# A nanobody against cytochrome B5, replacement by replacement

The starting design is a 113-residue nanobody (VHH) set against strands and loops of its target, cytochrome B5 from Clostridium. All structures and effects on binding described here are computed predictions, not measurements.

Target sequence, possibly a single domain of the protein: MPTEFTINELQKYNGRNGMAALVAINGTVYDVADVKAWQNGVHFGVMAGKDVTKAFLNCHSENKDKILSNLRVVGTLID

Starting nanobody: DVQLVESGGGLVQPGGSLRLSCAASESISNFNNVAWYRQGPGEQRELVAVIANNGNTLYADSVKGRFTISRDNAKNMVYLLMSNLRPEDTAVYYCNRGRRGPWGQGTQVTVSS

Modelled complex:
Amino acid sequence: MPTEFTINELQKYNGRNGMAALVAINGTVYDVADVKAWQNGVHFGVMAGKDVTKAFLNCHSENKDKILSNLRVVGTLID
Amino acid sequence: DVQLVESGGGLVQPGGSLRLSCAASESISNFNNVAWYRQGPGEQRELVAVIANNGNTLYADSVKGRFTISRDNAKNMVYLLMSNLRPEDTAVYYCNRGRRGPWGQGTQVTVSS
């Protein structure tokens, strides 16, 4: 698994077919294999393998920093 | 354009330590991440370490346990503390925001006995 991801490369990591479940938020790529940590006050309208920055910001979560602190950084998004 | 300026490189013996500094021209609290990269002779520029604005870090396998990335938002600085240096760590080191914008001049680290 790389540590730098294009958008197209990120799409492969959608949590299906044995692939890791990764998301990008504001240019940082996180492992979200623990889906339950997402469900506690964060609402994403999209699947893993995507840049979910807009969905994350729109959730209006006062817990967003706490949620990010629980997510493992696995890389950075590149254009 | 945010300017990132690297410093702190030098010549060091194997097993030695150096601390690199990355100075930003604006507040680093506005960055999602800052990362250190390095480029050895004849090699492509590789990611070494990342620090996200929440403080979480990532390290390349080749430097885990030896390098520590940190940030000081008040001083607009990101640091790379390099310990137990090896000849393979010889490279020009750069900091950047996910390979965006212009690269600085970098700072040369040479590990040689």
């Amino acid at each position: 698994m790389p540590t730098e991801f294009t958008i197209n490369e990120l799409q492969k990591y959608n949590g299906r077919n044995g692939m890791a479940a990764l998301v990008a938020i504001n240019g940082t790529v996180y492992d979200v294999a623990d889906v339950k940590a997402w469900q506690n006050g964060v609402h994403f309208g999209v699947m893993a393998g995507k840049d979910v920055t807009k969905a994350f910001l729109n959730c209006h979560s006062e817990n967003k920093d706490k949620i990010l602190s629980n997510l493992r950084v696995v890389g950075t998004l590149i254009d | 354009d945010v300017q990132l300026v690297e410093s702190g490189g030098g010549l060091v013996q194997p097993g030695g330590s150096l601390r690199l500094s990355c100075a930003a021209s604006e507040s680093i609290s506005n960055f999602n991440n800052v990362a250190w990269y390095r480029q050895g002779p004849g090699e492509q520029r590789e990611l070494v370490a990342v620090i996200a604005n929440n403080g979480n870090t990532l390290y390349a396998d080749s430097v885990k346990g030896r390098f520590t990335i940190s940030r000081d938002n008040a001083k607009n600085m990101v640091y790379l503390l390099m310990s137990n240096l090896r000849p393979e760590d010889t490279a020009v080191y750069y900091c950047n925001r996910g390979r965006r914008g212009p690269w600085g001049q970098g700072t040369q680290v040479t590990v040689s006995s």

Numbering runs sequentially along each chain and follows no antibody scheme. In the binder's CDR1, N32 rests against target N26 and hydrogen-bonds to its backbone, while N33 bonds to target T28. In CDR2, V50 meets target T76, L58 lies against target T3 and V74, and N54 and N56 bond to the backbone of target L68 and L71, respectively. Framework L47 and CDR3's R99 both contact target E4, the arginine through a salt bridge.

Each round modifies the baseline, the best design so far, and is compared with it.

## Round 1: N32D and R99S

In this model, N32D with R99S appears to leave the nanobody worse at binding. The variant cannot be placed reliably, so its contacts are unknown. Aspartate lacks the hydrogen-bond donor that asparagine offers near target N26, and serine cannot form a salt bridge with target E4. Either could matter, and neither replacement is kept.

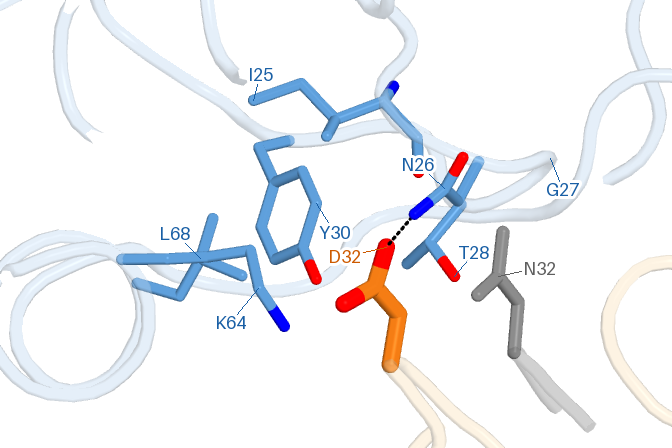
N32D near target N26, G27 and T28, with the old side chain gray, the new one orange and target residues blue. The close-ups each come from a single predicted structure, whose polar contacts are dashed; some don't hold up in repeat predictions, and the text doesn't count them.

## Round 2: A52T and R99K

The A52T and R99K variant, set against the baseline, is predicted to bind about equally well. Binder A52 only grazes target T28 and V73, whereas threonine settles against T28. Lysine gives up the salt bridge to target E4 and merely brushes I78. Elsewhere, binder L58 gains target V73, and N54 loses its backbone bond. Gains and losses may cancel, and the baseline stands.

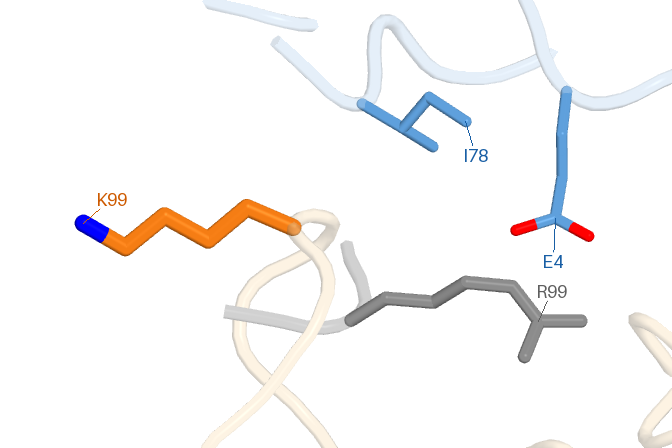
R99K with target E4 and I78.

## Round 3: A52M and R99N

For A52M with R99N, the binding prediction is unfavorable. No dependable arrangement of the complex emerges. Methionine may be too long for the space beside target T28 and V73, and neutral asparagine cannot supply arginine's charge at target E4. Both are dropped.

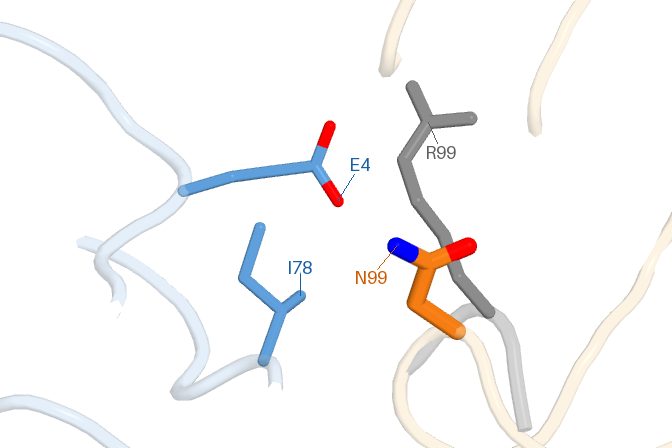
R99N laid onto the earlier design's pose, beside target E4 and I78.

## Round 4: N33H and A52Y

N33H with A52Y appears, in the model, to weaken binding. Rings replace the amide that bonds to target T28 and the methyl group near T28 and V73. Crowding is plausible, though the variant's placement is too uncertain to show it. The starting design remains the baseline.

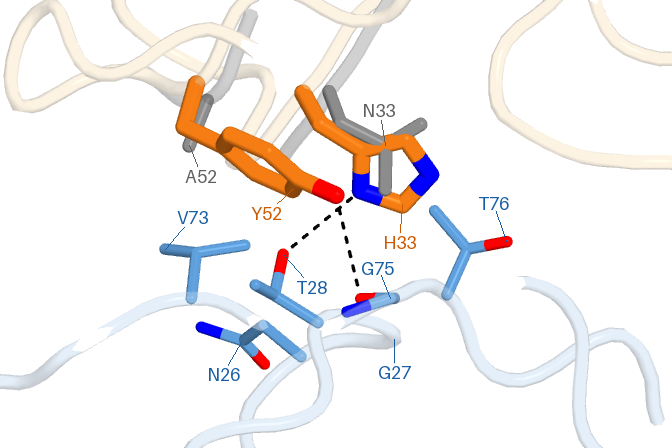
A52Y and N33H near target N26, T28 and V73.

## Round 5: A52V and L58M

The variant carrying A52V and L58M is a stronger predicted binder than the baseline. Valine turns alanine's glancing contact with target V73 into real packing. Methionine retains leucine's contacts with target T3 and V74 and also reaches V73.

Covering this hydrophobic stretch of strand probably outweighs the loss of binder N54's backbone bond to target L68, although the two contributions cannot be separated. Both replacements enter the baseline.

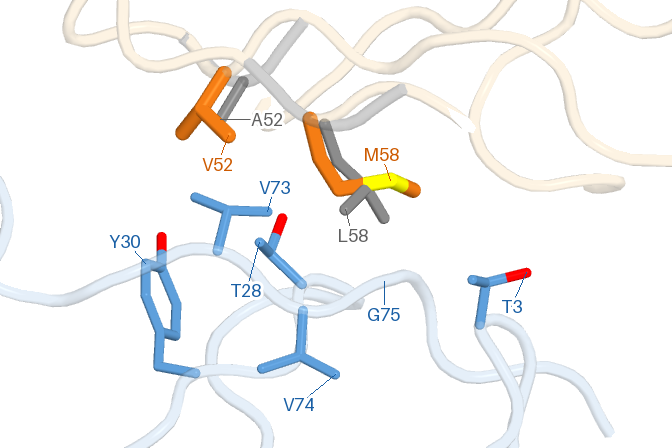
L58M and A52V with target T3, T28, V73 and V74.

## Round 6: V52W and G98V

The computed effect of V52W with G98V is strongly unfavorable. In the baseline, V52 fits against target V73 and G98 skims target L77; the variant has no trustworthy placement. Tryptophan may overfill the valine's site, though losing glycine's flexibility could also contribute. Neither is retained.

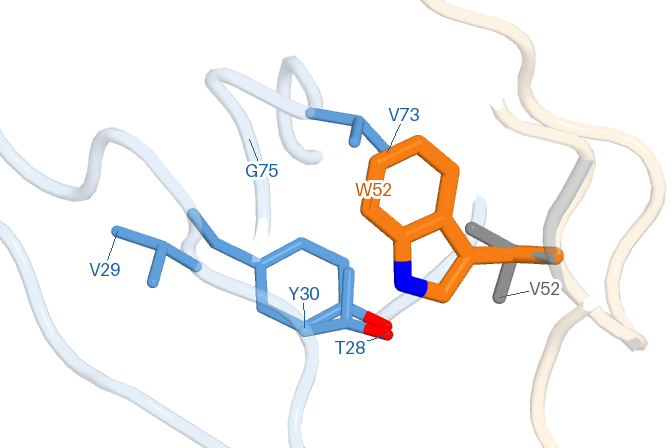
V52W laid onto the earlier design's pose, near target T28, Y30 and V73.

## Round 7: N56Y and R99V

In this model, N56Y with R99V appears to leave the nanobody far worse at binding. Baseline N56 now hydrogen-bonds to the backbone of target L68, S69 and L71, where a tyrosine ring may not fit. Valine also removes the charge facing target E4. The new contacts are unresolved, and the baseline holds.

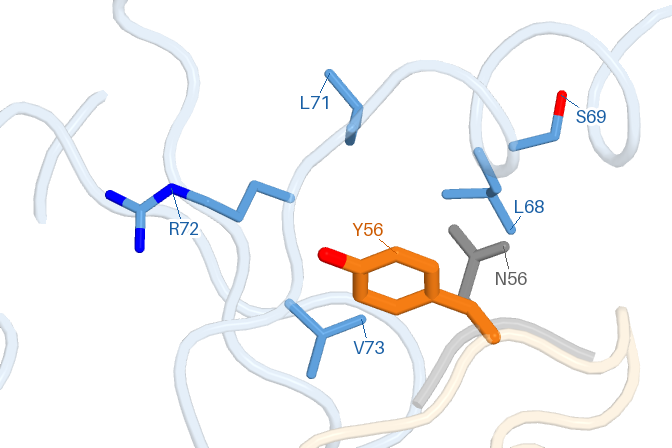
N56Y beside target L68, S69 and L71.

## Round 8: V52L and M58L

Set against the baseline, the V52L and M58L variant is expected to bind far more weakly. Both original side chains contact target V73, and the model cannot settle the complex without them. Since leucine at 58 is accommodated in the starting design, suspicion leans toward the longer side chain at 52, but the pair does not isolate it. Both are discarded.

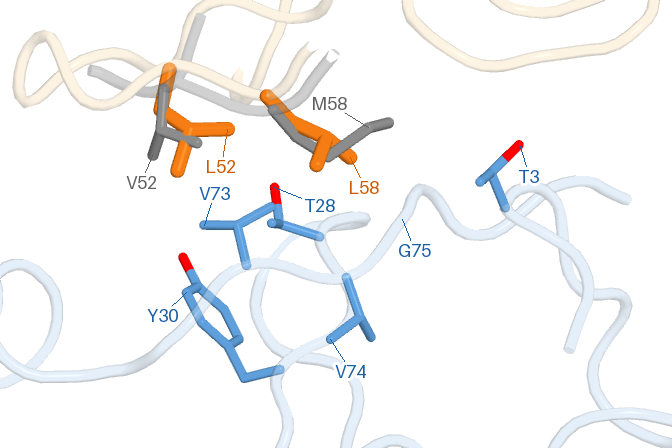
M58L and V52L around target T3, V73 and V74.

## Round 9: N33Y and N56H

N33Y with N56H is unfavorable for predicted binding. The two asparagines supply hydrogen bonds, N33 to target T28 and N56 to the backbone around target S69. Tyrosine and histidine can hydrogen-bond too, but their rings may need more room. No reliable geometry is available to check this, and neither is kept.

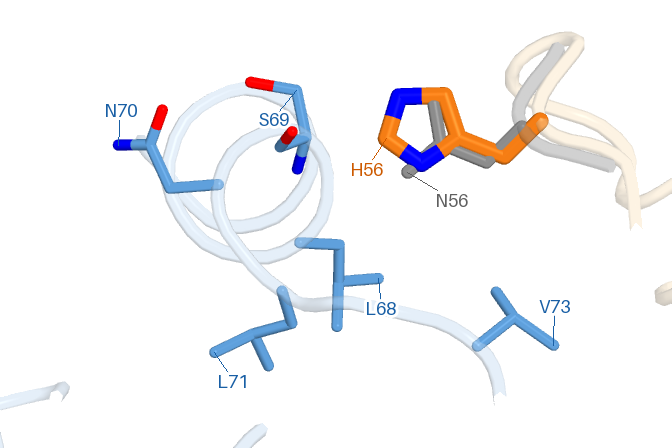
N56H near target L68, S69 and L71.

## Round 10: N56T and R99K

As modelled, N56T with R99K appears to make the nanobody a poorer binder. Threonine is shorter than asparagine and branches close to the main chain, which may not suit the target backbone near L71. Lysine keeps the charge facing target E4 but changes its shape. With the variant's position uncertain, the cause stays open and the baseline is unchanged.

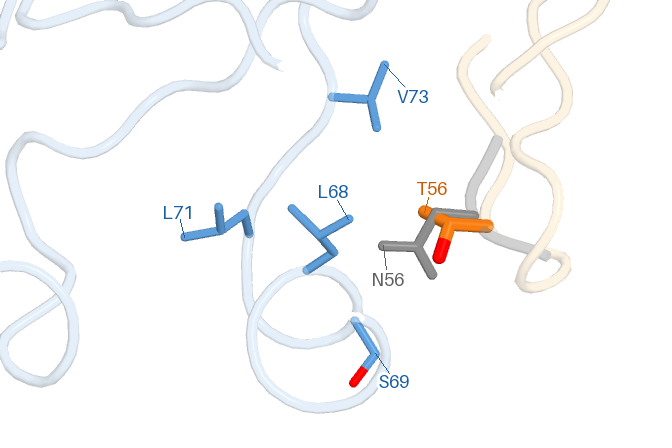
N56T with target L68, S69, L71 and V73.

## Round 11: N32S and V50H

The N32S and V50H variant is predicted to be a much weaker binder than the baseline. Serine may fall short of target N26, while histidine puts a polar ring where a compact valine meets target T76. These are inferences, since no convincing complex is found. Both replacements are left behind.

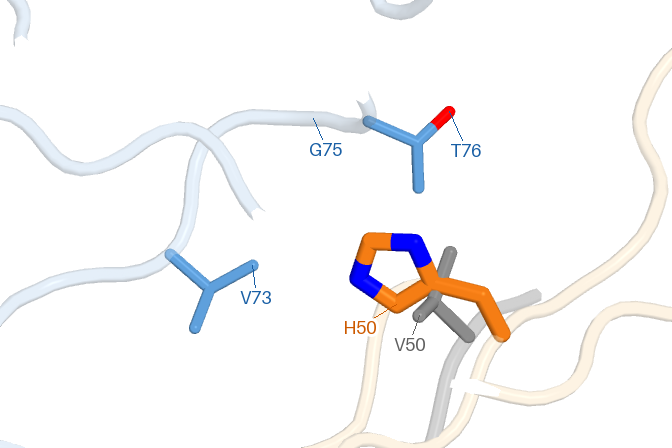
V50H near target V73, G75 and T76.

## Round 12: N56I

For N56I alone, the binding prediction is unfavorable. Isoleucine cannot make asparagine's side-chain hydrogen bonds to the backbone of target L68, S69 and L71. Its own contacts are undetermined, but branched, nonpolar bulk probably suits this polar spot poorly. It is not adopted.

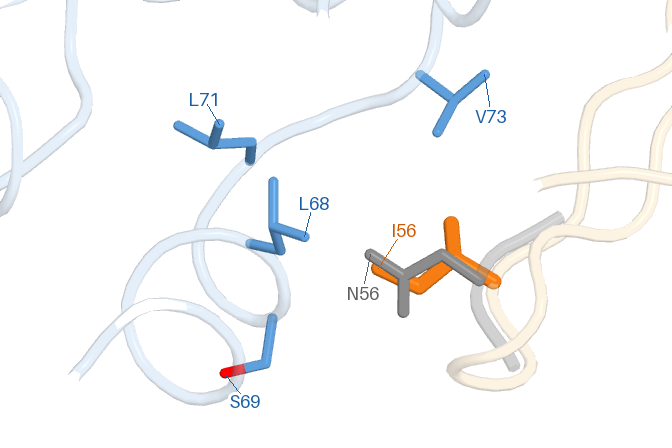
N56I beside target L68, S69 and L71.

## Round 13: N56S and G98L

In this model, N56S with G98L appears to leave the nanobody better at binding. Serine gives up asparagine's backbone bonds and only brushes target L68, S69 and V73. Leucine lies against target G27 and T76, where glycine offered just a faint contact with L77. Binder N33 also gains a bond to the backbone of target N26, while V52 loosens from target V73.

The bonds at 56 are thus dispensable here, perhaps because serine is small and polar and the new packing compensates. Neither replacement is tested alone, and both carry forward.

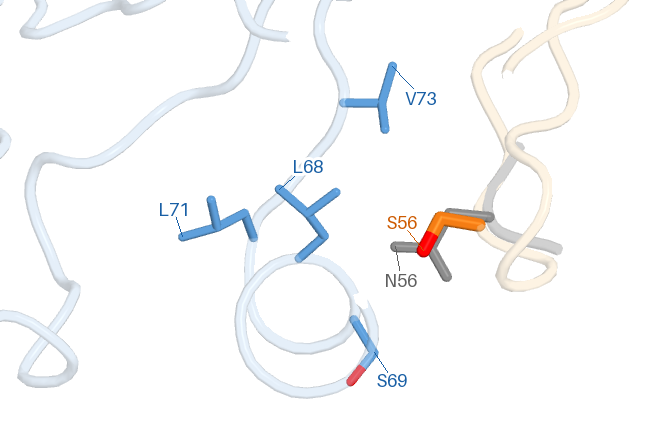
N56S with target L68, S69, L71 and V73.

## Round 14: N53R and T57L

Compared with the baseline, the N53R and T57L variant is a far weaker binder in the model. Binder N53 has no consistent target contact, T57 only skims target V73, and the variant cannot be positioned with confidence. The contacts do not explain so large a loss. Neither replacement stays.

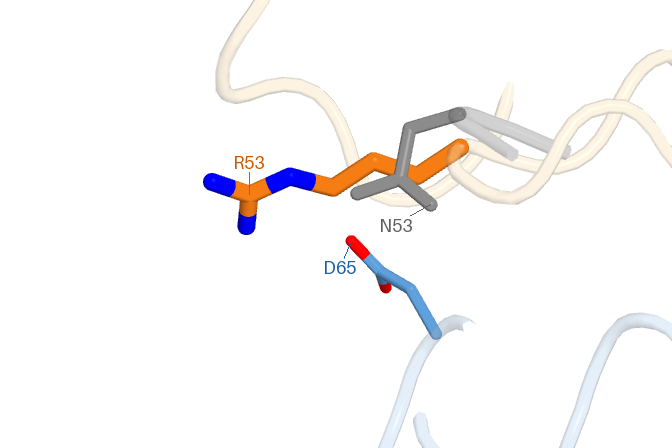
N53R laid onto the earlier design's pose, with target D65.

## Round 15: V52L and M58L

On the current baseline, V52L with M58L is strongly unfavorable for predicted binding. Binder V52 now only lightly contacts target T28, Y30 and V73, while M58 rests on V73 and V74. As in round 8, the variant finds no dependable placement, so light contact need not mean spare room. The pair is rejected.

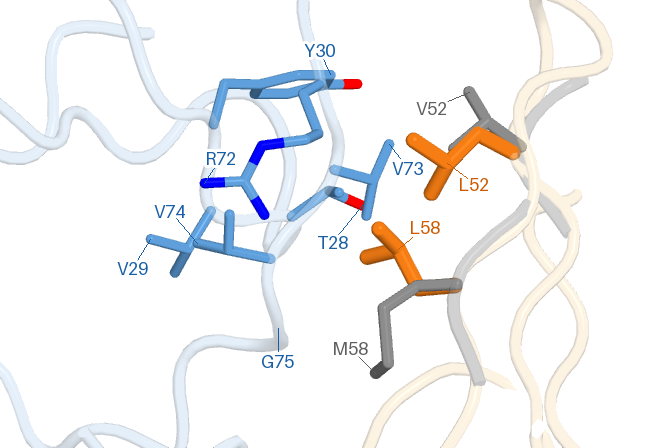
M58L and V52L laid onto the earlier design's pose, near target T28, Y30, V73 and V74.

## Round 16: N33S

N33S appears to improve binding in the model. Serine keeps the hydrogen bond to target T28 and gives up the one to the backbone of target N26. The contacts alone do not explain the gain. A smaller polar group may fit more comfortably, consistent with the losses in pairs containing histidine or tyrosine here. S33 joins the baseline.

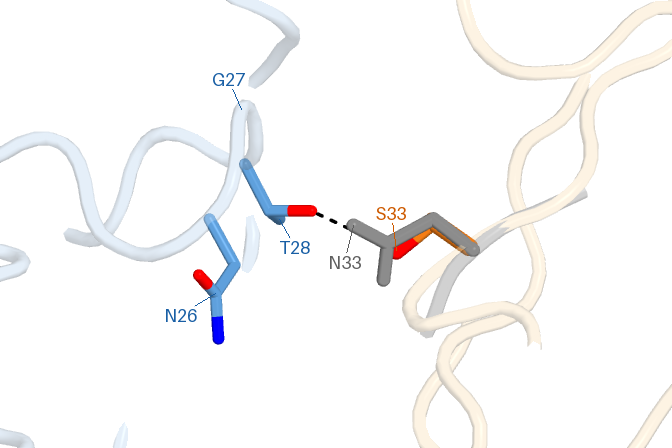
N33S beside target N26, G27 and T28.

## Round 17: N32F and G101D

The N32F and G101D variant is predicted to bind more strongly than the baseline. Binder N32 touches only target N26, whereas phenylalanine also reaches the hydrophobic I25 and L68. Position 101 makes no lasting contact as either glycine or aspartate. Burial of the ring is the likelier explanation, though an indirect effect of D101 is possible. Both carry forward.

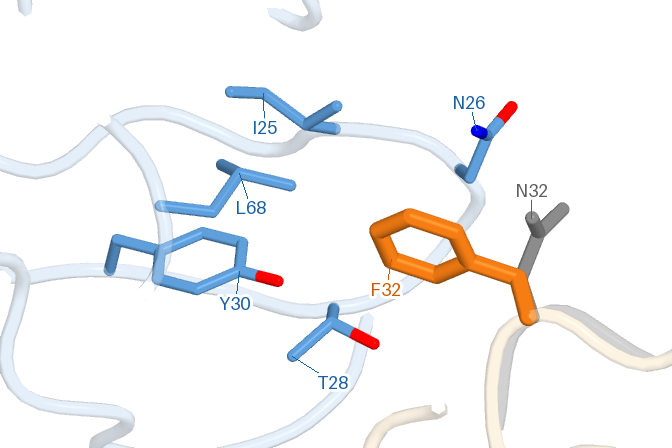
N32F with target I25, N26 and L68.

## Round 18: N54E

N54E has essentially no effect on predicted binding. Glutamate rests against target D65, L68 and S69, which asparagine only grazes. Binder F32 also gains target T28, and M58 gains target G75. Bringing a negative charge near target D65 may offset this extra contact. The baseline keeps N54.

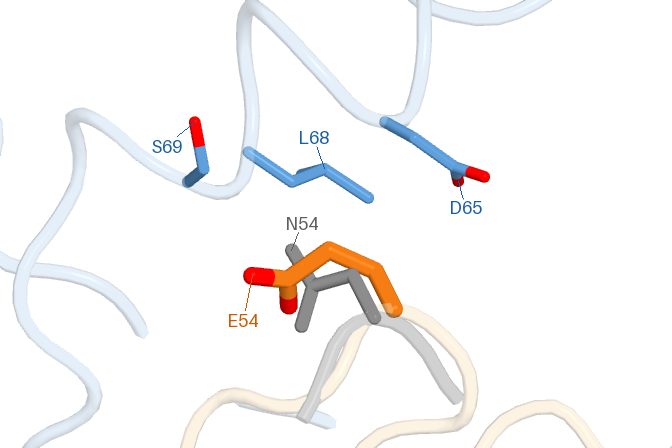
N54E near target D65, L68 and S69.

## Round 19: R99K

In this model, R99K alone appears to leave the nanobody far worse at binding. Lysine preserves the salt bridge to target E4 and adds contact with I78. Meanwhile, binder V50 loses target T76 and L47 gains it, hinting at a shifted interface.

These changes do not clearly account for the size of the loss. The same replacement made little difference alongside A52T in round 2, so its cost seems to depend on the surrounding sequence. R99 stays.

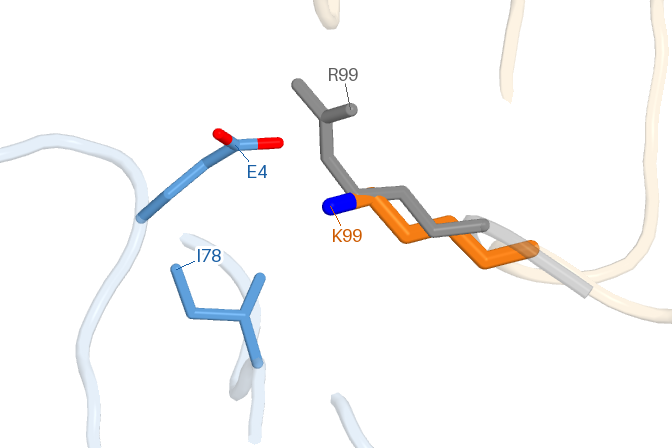
R99K beside target E4 and I78.

## The resulting design

The best design overall comes from round 17 and carries N32F, N33S, A52V, N56S, L58M, G98L and G101D. It is predicted to bind far better than the start, with moderate confidence in the modelled interface.

Final nanobody: DVQLVESGGGLVQPGGSLRLSCAASESISNFFSVAWYRQGPGEQRELVAVIVNNGSTMYADSVKGRFTISRDNAKNMVYLLMSNLRPEDTAVYYCNRLRRDPWGQGTQVTVSS

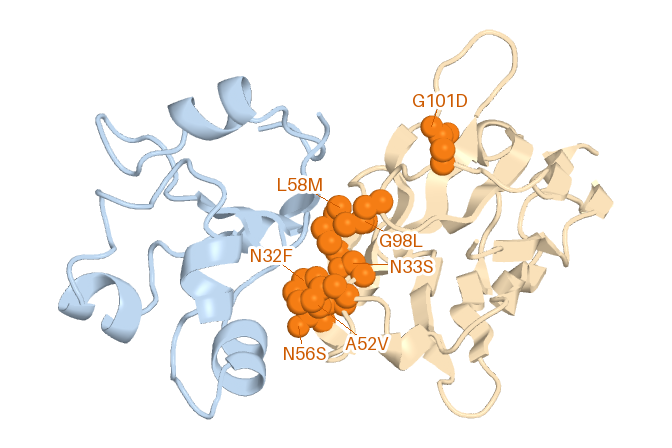
The whole final complex, with the target pale blue, the binder pale orange and side chains that differ from the start as orange spheres.

## What this target wants from a binder

The predictions favor a largely hydrophobic binding face with well-placed polar partners. Binder F32 covers target I25, N26 and L68, and flexible M58 spans target T3, V73 and V74. Binder L98 meets target G27 and joins V50 on T76, while L47 rests against target T3 and E4. Support for F32, M58 and L98 comes from paired replacements, so their individual shares are uncertain.

Single replacements give clearer evidence. The predictions favor a small hydrogen-bonding serine at binder position 33, facing target T28. In the final setting they also strongly favor arginine over lysine at 99, facing target E4.

Compact side chains seem preferred in parts of CDR2: valine at 52, and a small polar residue such as serine or asparagine at 56, where isoleucine lowers predicted binding. On the weaker evidence of pairs, the predictions discourage anything larger than valine at 52, rings at 33, 50 or 56, aspartate or serine at 32, neutral residues at 99, and N53R with T57L. Added contact alone does not ensure better predicted binding, as glutamate beside target D65 shows.